The starting design was a nanobody (VHH) modelled against an archaeal winged helix-turn-helix domain-containing protein.

Target: MTEELVGYISGNRKREQIIQALSNGALEMSKIAKMARMPKRLAIKLLEDLERKELVKADGETYSLTETGIEIENRIRGM

Starting design: EVQLVESGGGLVQPGGSLRLSCAASDYTISSLYMGWYRQAPGKGREFVAAIFRRGGTLYADSVKGRFTISRDNSKNTVYLQMNSLRAEDTAVYYCAAVPPRNLLYEYWGQGTQVTVSS

Predicted structure:
């Protein structure tokens, strides 16, 4: 499963930017969009896709990496 | 002990369809990531599709638009609907399951043969 999820993230620059933005902790949507330099509408769509693959989770107004998301981010960072 | 049992394989003509099933015994698959892999003769196992606990999916590019993975937690079963089958889809198809925490495949089925031939 790891290789498949690494490919899913690293094969899309915008997904990778979101995962990197969350690497140091939970962030609100507006902060994620600013850090990743993308429109809020695109950030919302990408976060929804990542949540459906259980790489991120929402808690109130913030998003954070799941345990799976942390493992994948670690693998990408060590590439 | 948990076992995954694949069924639904067979011989089909190009352009045809098959539906594979993967049933688990004595284990609740709702806590796992589930997936399908395939192995053609002389090749390594290839990722086909995965389904996550809340219904999100992931597909290999070679099967996108033709294959659909689904899960019925009440039947403890995962399905692979394979449409528009091609000769290159010929392989043994394996069901696999992995806990989210370590992403190591803990459970594998014995495989079901899919043959696409005229």
């Amino acid at each position: 499963m790891t290789e498949e999820l690494v490919g899913y993230i690293s094969g899309n620059r915008k997904r990778e930017q979101i995962i990197q933005a969350l690497s140091n902790g939970a962030l609100e949507m507006s902060k994620i969009a600013k850090m990743a330099r993308m429109p809020k509408r695109l950030a919302i769509k990408l976060l929804e896709d990542l949540e459906r693959k259980e790489l991120v989770k929402a808690d109130g107004e913030t998003y954070s990496l799941t345990e799976t998301g942390i493992e994948i981010e670690n693998r990408i960072r060590g590439m | 002990e948990v076992q995954l049992v694949e069924s639904g394989g067979g011989l089909v003509q190009p352009g045809g369809s098959l539906r594979l099933s993967c049933a688990a015994s004595d284990y609740t698959i709702s806590s796992l990531y589930m997936g399908w892999y395939r192995q053609a003769p002389g090749k390594g196992r290839e990722f086909v599709a995965a389904i996550f606990r809340r219904g999100g999916t992931l597909y290999a590019d070679s099967v996108k638009g033709r294959f659909t993975i689904s899960r019925d937690n009440s039947k403890n079963t995962v399905y692979l609907q394979m449409n528009s089958l091609r000769a290159e889809d010929t392989a043994v198809y394996y069901c696999a399951a992995v806990p989210p925490r370590n992403l190591l495949y803990e459970y594998w089925g014995q495989g079901t043969q899919v043959t696409v031939s005229s």

Residues are numbered sequentially along each chain, not by an antibody scheme. The nanobody gathered Y33, A50, V98, L103 and Y105 around target M1. Its CDR2 lay against target K53 and E54, framework residues Y37 and F47 met helical target E4, and CDR3 reached target T68. All structures were computed, and every statement about binding rests on a prediction rather than a measurement. Each step mutated the reference, meaning the best design up to that point.

Step 1 was F52M+P100R. In CDR2, F52 had packed against target L5, K53 and E54, while the backbone of P100 in CDR3 hydrogen-bonded to target T68. The resulting nanobody was predicted to bind much more loosely than the reference. It could not be placed reliably on the target. Losing the aromatic ring or the rigid proline could each have been responsible.

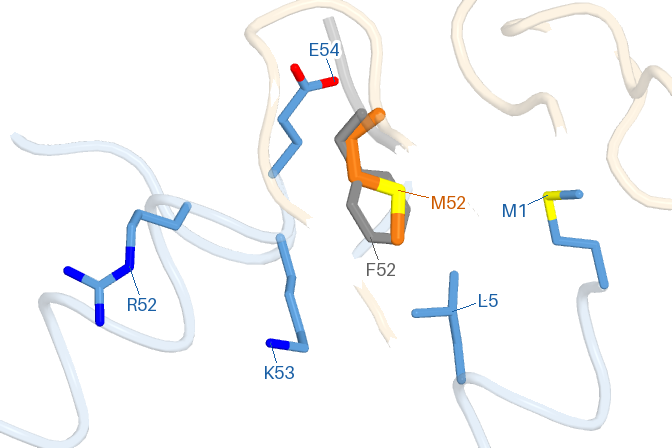
F52M near target L5, K53 and E54, with the old side chain in gray, the new one in orange and target residues in blue. Here and below, any dashes link polar atoms that lie close in one sampled model; some don't hold up in repeat predictions, and the text doesn't count them.

Step 2, R101F, replaced a CDR3 arginine that only grazed target E67. Against the target, the modelled variant performed far worse than the reference. No dependable binding position emerged. Phenylalanine cannot complement a carboxylate, so the positive charge may have mattered more than the faint contact suggested.

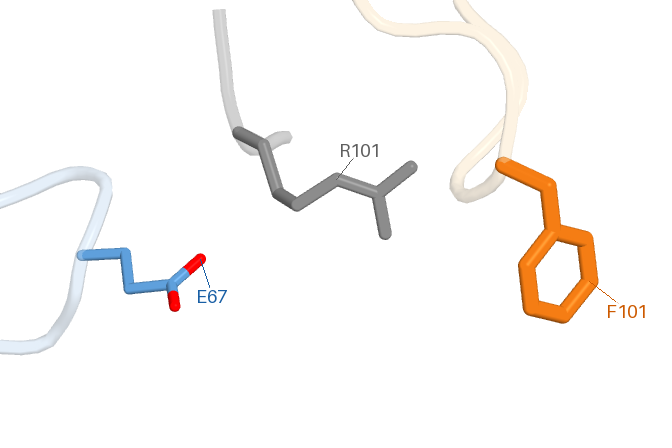
R101F beside target E67, overlaid on the reference pose.

Step 3 combined Y33H+Y105D. Y33 in CDR1 had rested on target M1 and E54 and hydrogen-bonded to T68, and Y105 in CDR3 also touched M1. The pair was a predicted setback. H33 kept the packing but lost the hydrogen bond, and D105 made no lasting contact. Binder R54 gained packing on target E54, which apparently did not offset the losses.

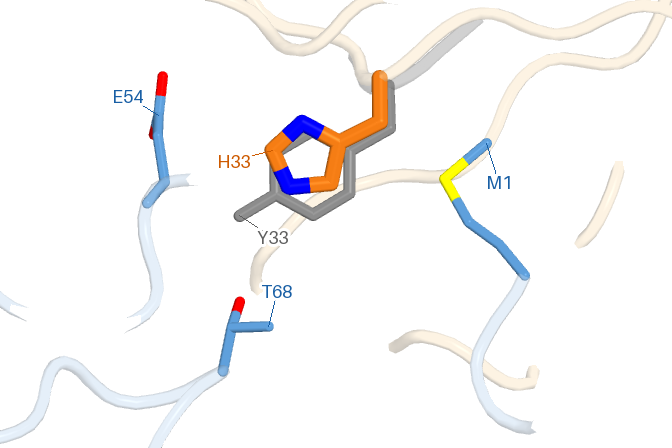
Y33H with target M1, E54 and T68.

Step 4 tested P100E, at the proline whose backbone bonded to target T68. The computed effect was strongly unfavorable, leaving the placement uncertain. Glutamate has the same backbone carbonyl, so the likelier loss was proline's restraint on the loop, which the arginine in step 1 would also have removed.

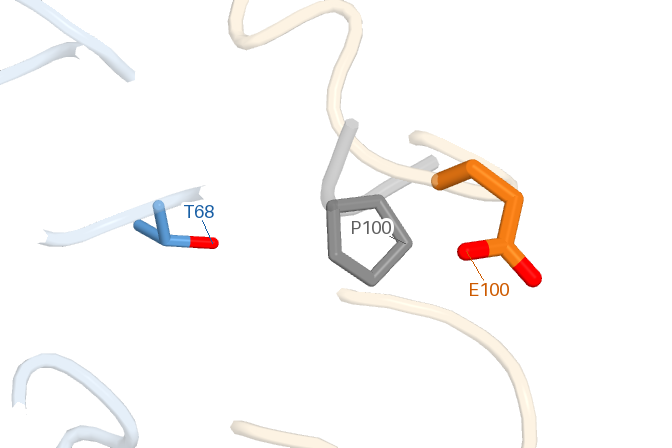
P100E near target T68, overlaid on the reference pose.

Step 5 introduced A50V+Y105F at two residues, in CDR2 and CDR3, that both lay against target M1. Given these mutations, the nanobody was expected to bind far worse. The model settled on no convincing complex. Valine adds a branch close to the backbone and phenylalanine lacks tyrosine's hydroxyl, but their effects could not be separated.

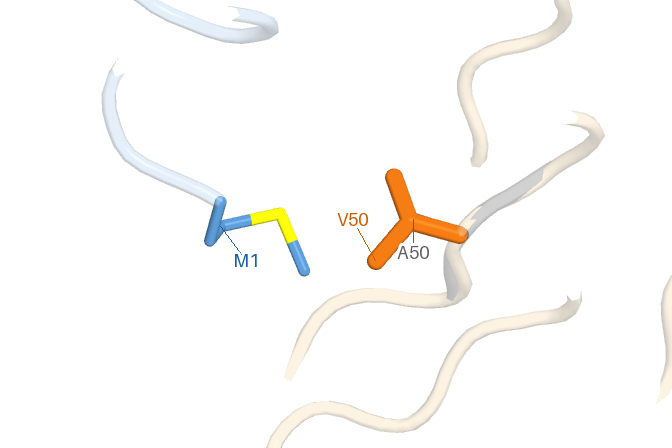
A50V beside target M1, overlaid on the reference pose.

Step 6 evaluated L103M, where the CDR3 leucine had contacted target M1, T2 and T68. The product was a tighter predicted binder and became the reference. M103 kept those partners and also reached target E71. Its longer, unbranched side chain may have adapted better to the surface between the two helices.

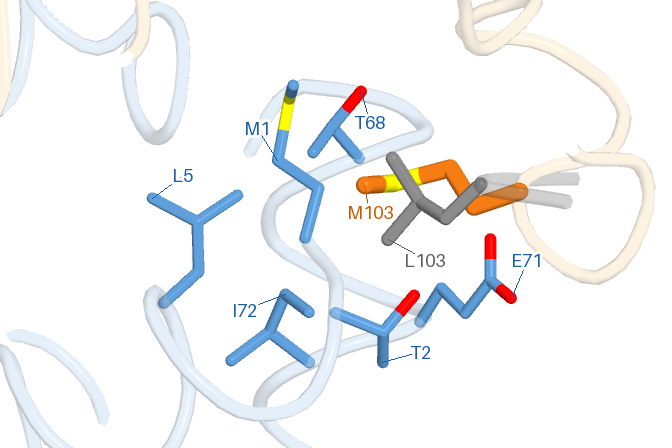
L103M among target M1, T2, T68 and E71.

Step 7 was R101S. In the new reference, R101 formed a salt bridge with target E67. The variant performed far worse in the prediction and had no well-defined position. Serine is short and neutral, so the loss of the charge pair was a plausible cause, consistent with R101F.

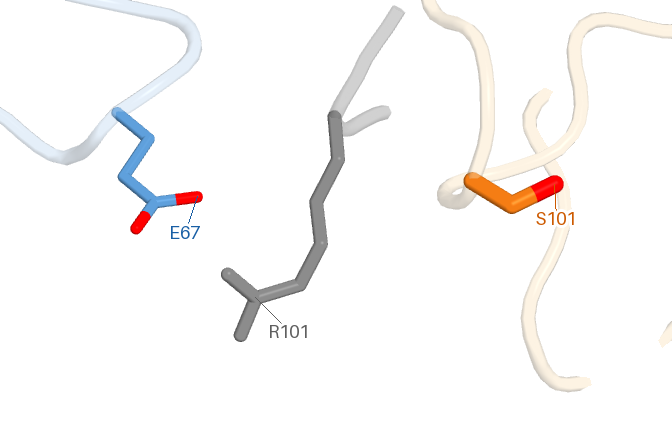
R101S and target E67, shown on the reference pose.

Step 8, R54H, altered a CDR2 arginine that packed on target E54 and hydrogen-bonded to it through the backbone. This was likely a large setback, and the complex could not be modelled with confidence. Histidine is shorter and mostly uncharged, and probably suited the acidic neighbor less well.

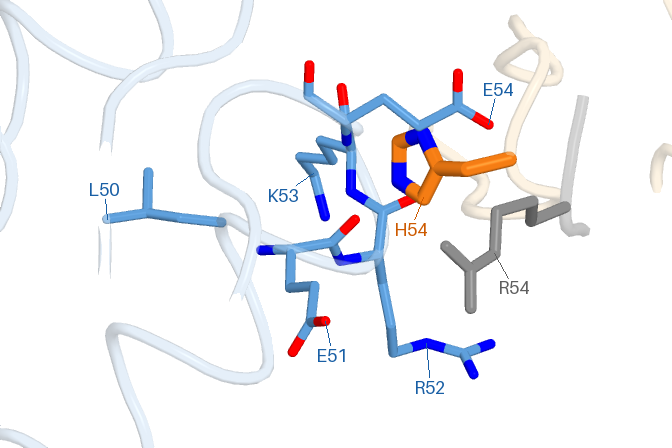
R54H near target R52, K53 and E54, shown on the reference pose.

Step 9 made the single mutation A50F, at the alanine touching target M1. The predicted effect was unfavorable. F50 still packed on M1 but found no additional partner, so its bulk may only have crowded the site. The loss was smaller than with A50V+Y105F, so size at position 50 could not alone explain both results.

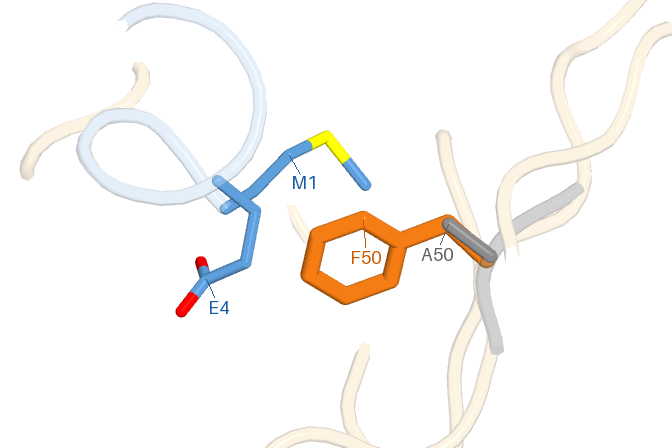
A50F with target M1 and E4.

Step 10 paired G55H+R101G. G55 in CDR2 had no persistent target contact, whereas R101 held the salt bridge to target E67. With both mutations, the nanobody was expected to bind much less well. No credible arrangement was found. Removing R101 fitted the earlier losses at that position, although replacing a loop glycine may have contributed.

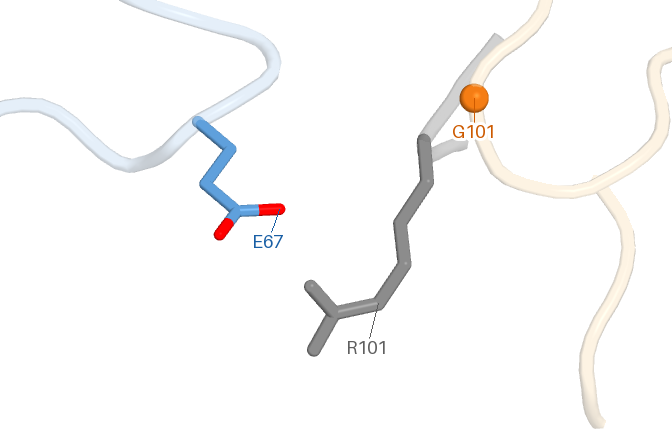
R101G next to target E67, superimposed on the reference pose.

Step 11 evaluated G56K+T57I in CDR2. G56 had brushed target R52, and the backbone of T57 hydrogen-bonded to target K53. The result was a much looser predicted binder with no reliable placement. A lysine near two basic target residues could have been repelled, or either mutation could have distorted the loop.

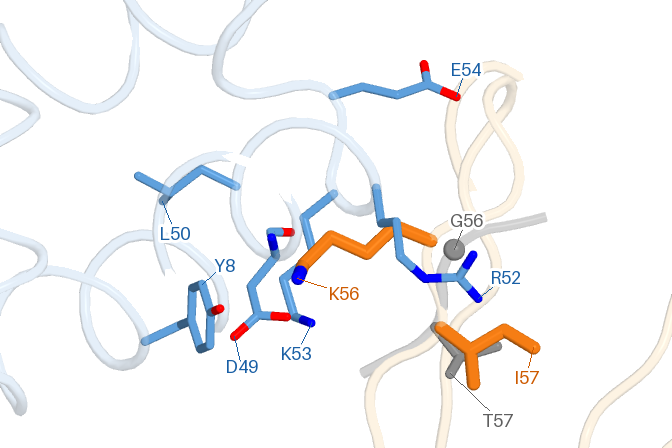
G56K+T57I near target R52 and K53, superimposed on the reference pose.

Step 12 was L104D+Y105E, at two CDR3 positions that lacked stable target contacts in the reference. The modelled variant performed better, and both mutations were carried forward. D104 formed a salt bridge with target R75, though it also sat near the like-charged E71, while E105 stayed unengaged. The new charge pair was a plausible source of the gain, but neither mutation was tested alone.

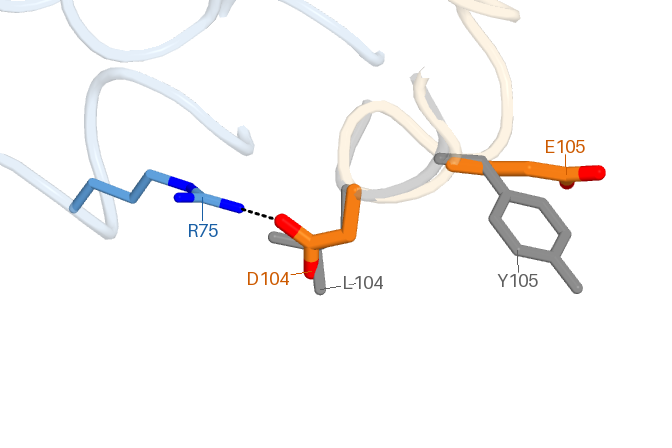
L104D+Y105E with target R75.

Step 13 combined Y33H+M103L. Y33 now packed on target M1, E54 and T68 and hydrogen-bonded to T68, while M103 lay on target T2 and T68. The combination was likely a setback. H33 kept the hydrogen bond but no longer packed on T68. L103 added contacts with target E71 and I72, and binder P100 regained its backbone bond to T68, so new contacts did not guarantee a better prediction.

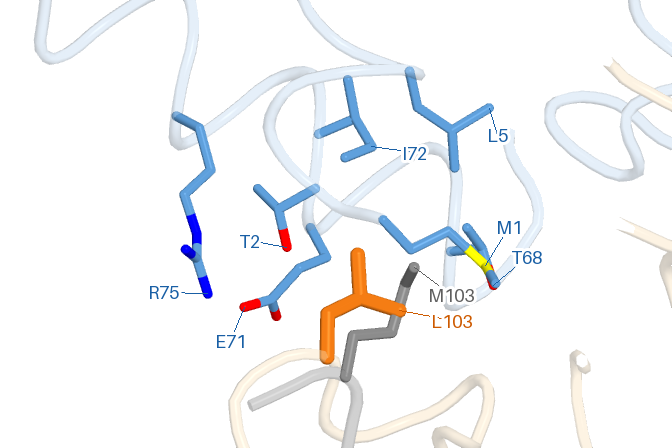
M103L among target T2, T68, E71 and I72.

Step 14, G35S, changed a CDR1 glycine in marginal contact with target M1. The computed effect was highly unfavorable, with no trustworthy model of the complex. Even a small side chain may have intruded on the space that M1 occupied.

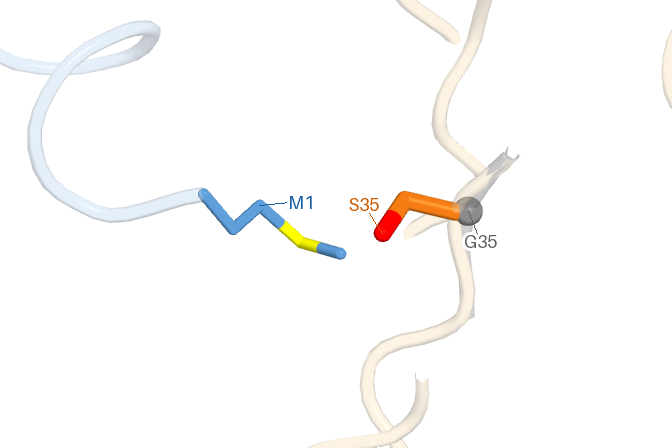
G35S beside target M1, drawn on the reference pose.

Step 15 tested Y33F, removing only the hydroxyl from the tyrosine that touched target M1, E54 and T68. Given this mutation, the nanobody was expected to bind far worse. Its position on the target became uncertain. Phenylalanine cannot form the side-chain hydrogen bond to T68, which suggested that the ring alone was insufficient.

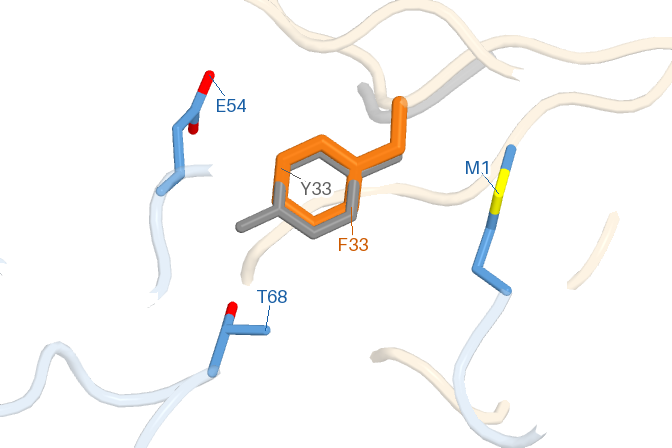
Y33F with target M1, E54 and T68.

Step 16 evaluated Y33H by itself, at the same tyrosine bridging target M1, E54 and T68. The resulting binder was predicted to be much looser. H33 hydrogen-bonded to T68 without packing on it, and binder Y37 and L58 lost their packing on target E4 and Y8, respectively. The shorter ring may have shifted the nanobody; taken with Y33F, this implied a need for both tyrosine's reach and its hydroxyl. The milder loss in step 13 suggested that leucine at position 103 partly compensated in this setting.

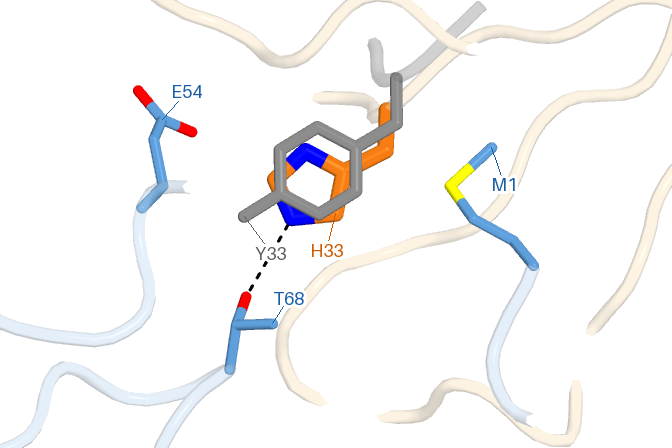
Y33H alongside target M1, E54 and T68.

Step 17, F52E, replaced the ring lying across target L5, K53 and E54. Against the target, the variant performed far worse in the model, and no clear binding mode remained. Glutamate would bring a charge next to hydrophobic L5 and acidic E54. Since the F52M variant also lost heavily, the site probably favored a broad aromatic surface.

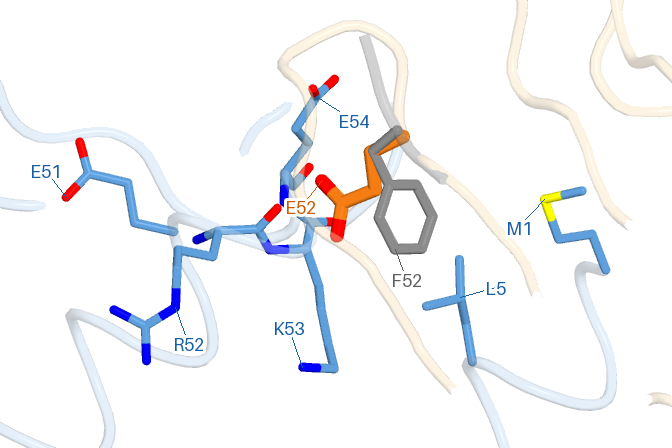
F52E near target L5, K53 and E54, drawn on the reference pose.

Step 18 was R53S. This CDR2 arginine had held target E54 through both a salt bridge and a backbone hydrogen bond. The mutation was a large predicted setback that left the complex poorly defined. Serine could in principle keep the backbone bond, which pointed to the lost charge pair as the cause.

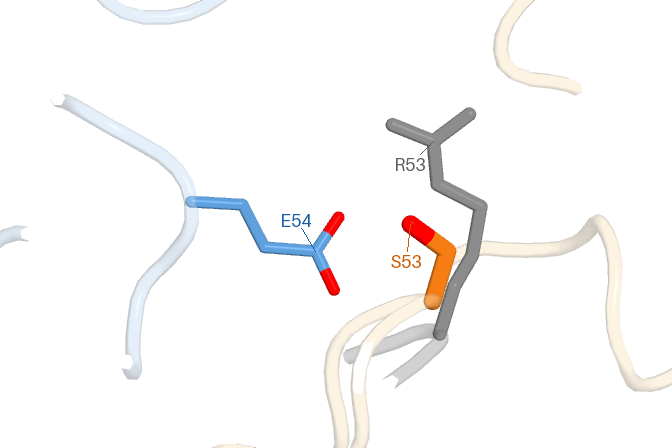
R53S and target E54, overlaid on the reference pose.

Step 19 introduced P99R at a CDR3 proline with no sustained target contact. The predicted effect was favorable, and the mutation was kept. R99 did not engage the target either, but binder R101 recovered its salt bridge to target E67, which had lapsed in the reference. The benefit may therefore have been indirect, through a change in loop shape.

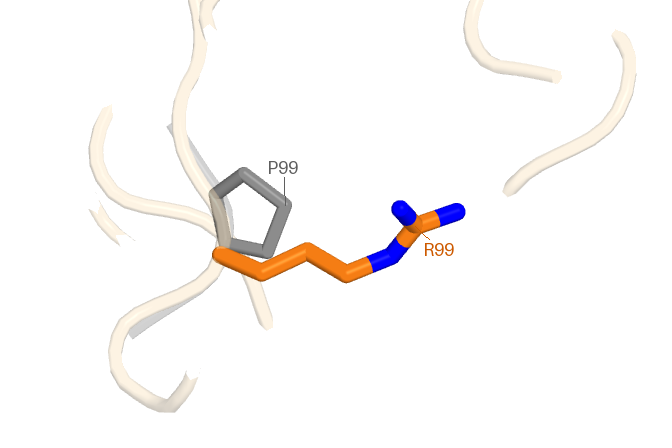
P99R, with no target residue close enough to be drawn.

The best design overall carried P99R+L103M+L104D+Y105E, all in CDR3. It was predicted to bind far better than the starting design, and its interface was modelled with confidence.

Final design: EVQLVESGGGLVQPGGSLRLSCAASDYTISSLYMGWYRQAPGKGREFVAAIFRRGGTLYADSVKGRFTISRDNSKNTVYLQMNSLRAEDTAVYYCAAVRPRNMDEEYWGQGTQVTVSS

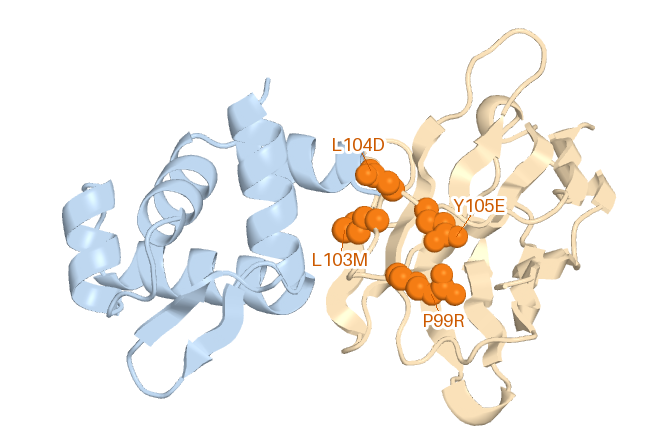
The final complex, with the target in pale blue, the binder in pale orange and the side chains that differ from the start as orange spheres.

Overall, the predictions favored a binder that surrounded target M1 while pairing charges at several sites nearby. Around M1, they favored tyrosine at binder position 33, where it also bonded to target T68, small residues at G35 and A50, and a flexible methionine at 103. An aromatic F52 covered target L5, K53 and E54. Binder Y37, F47 and L58 packed against target E4, although these three were never mutated.

The preferred charges were arginines at binder positions 53 and 54 beside target E54, and at 101 opposite target E67. Aspartate at 104 facing target R75 was also favored, though only tested together with Y105E. The predictions argued against removing those arginines, replacing Y33 or F52, adding bulk beside target M1, or exchanging P100. Mutations in the CDR2 stretch from G55 to T57 also fared badly, but only in pairs. The room for predicted gains lay in CDR3, at positions 99 and 103 to 105.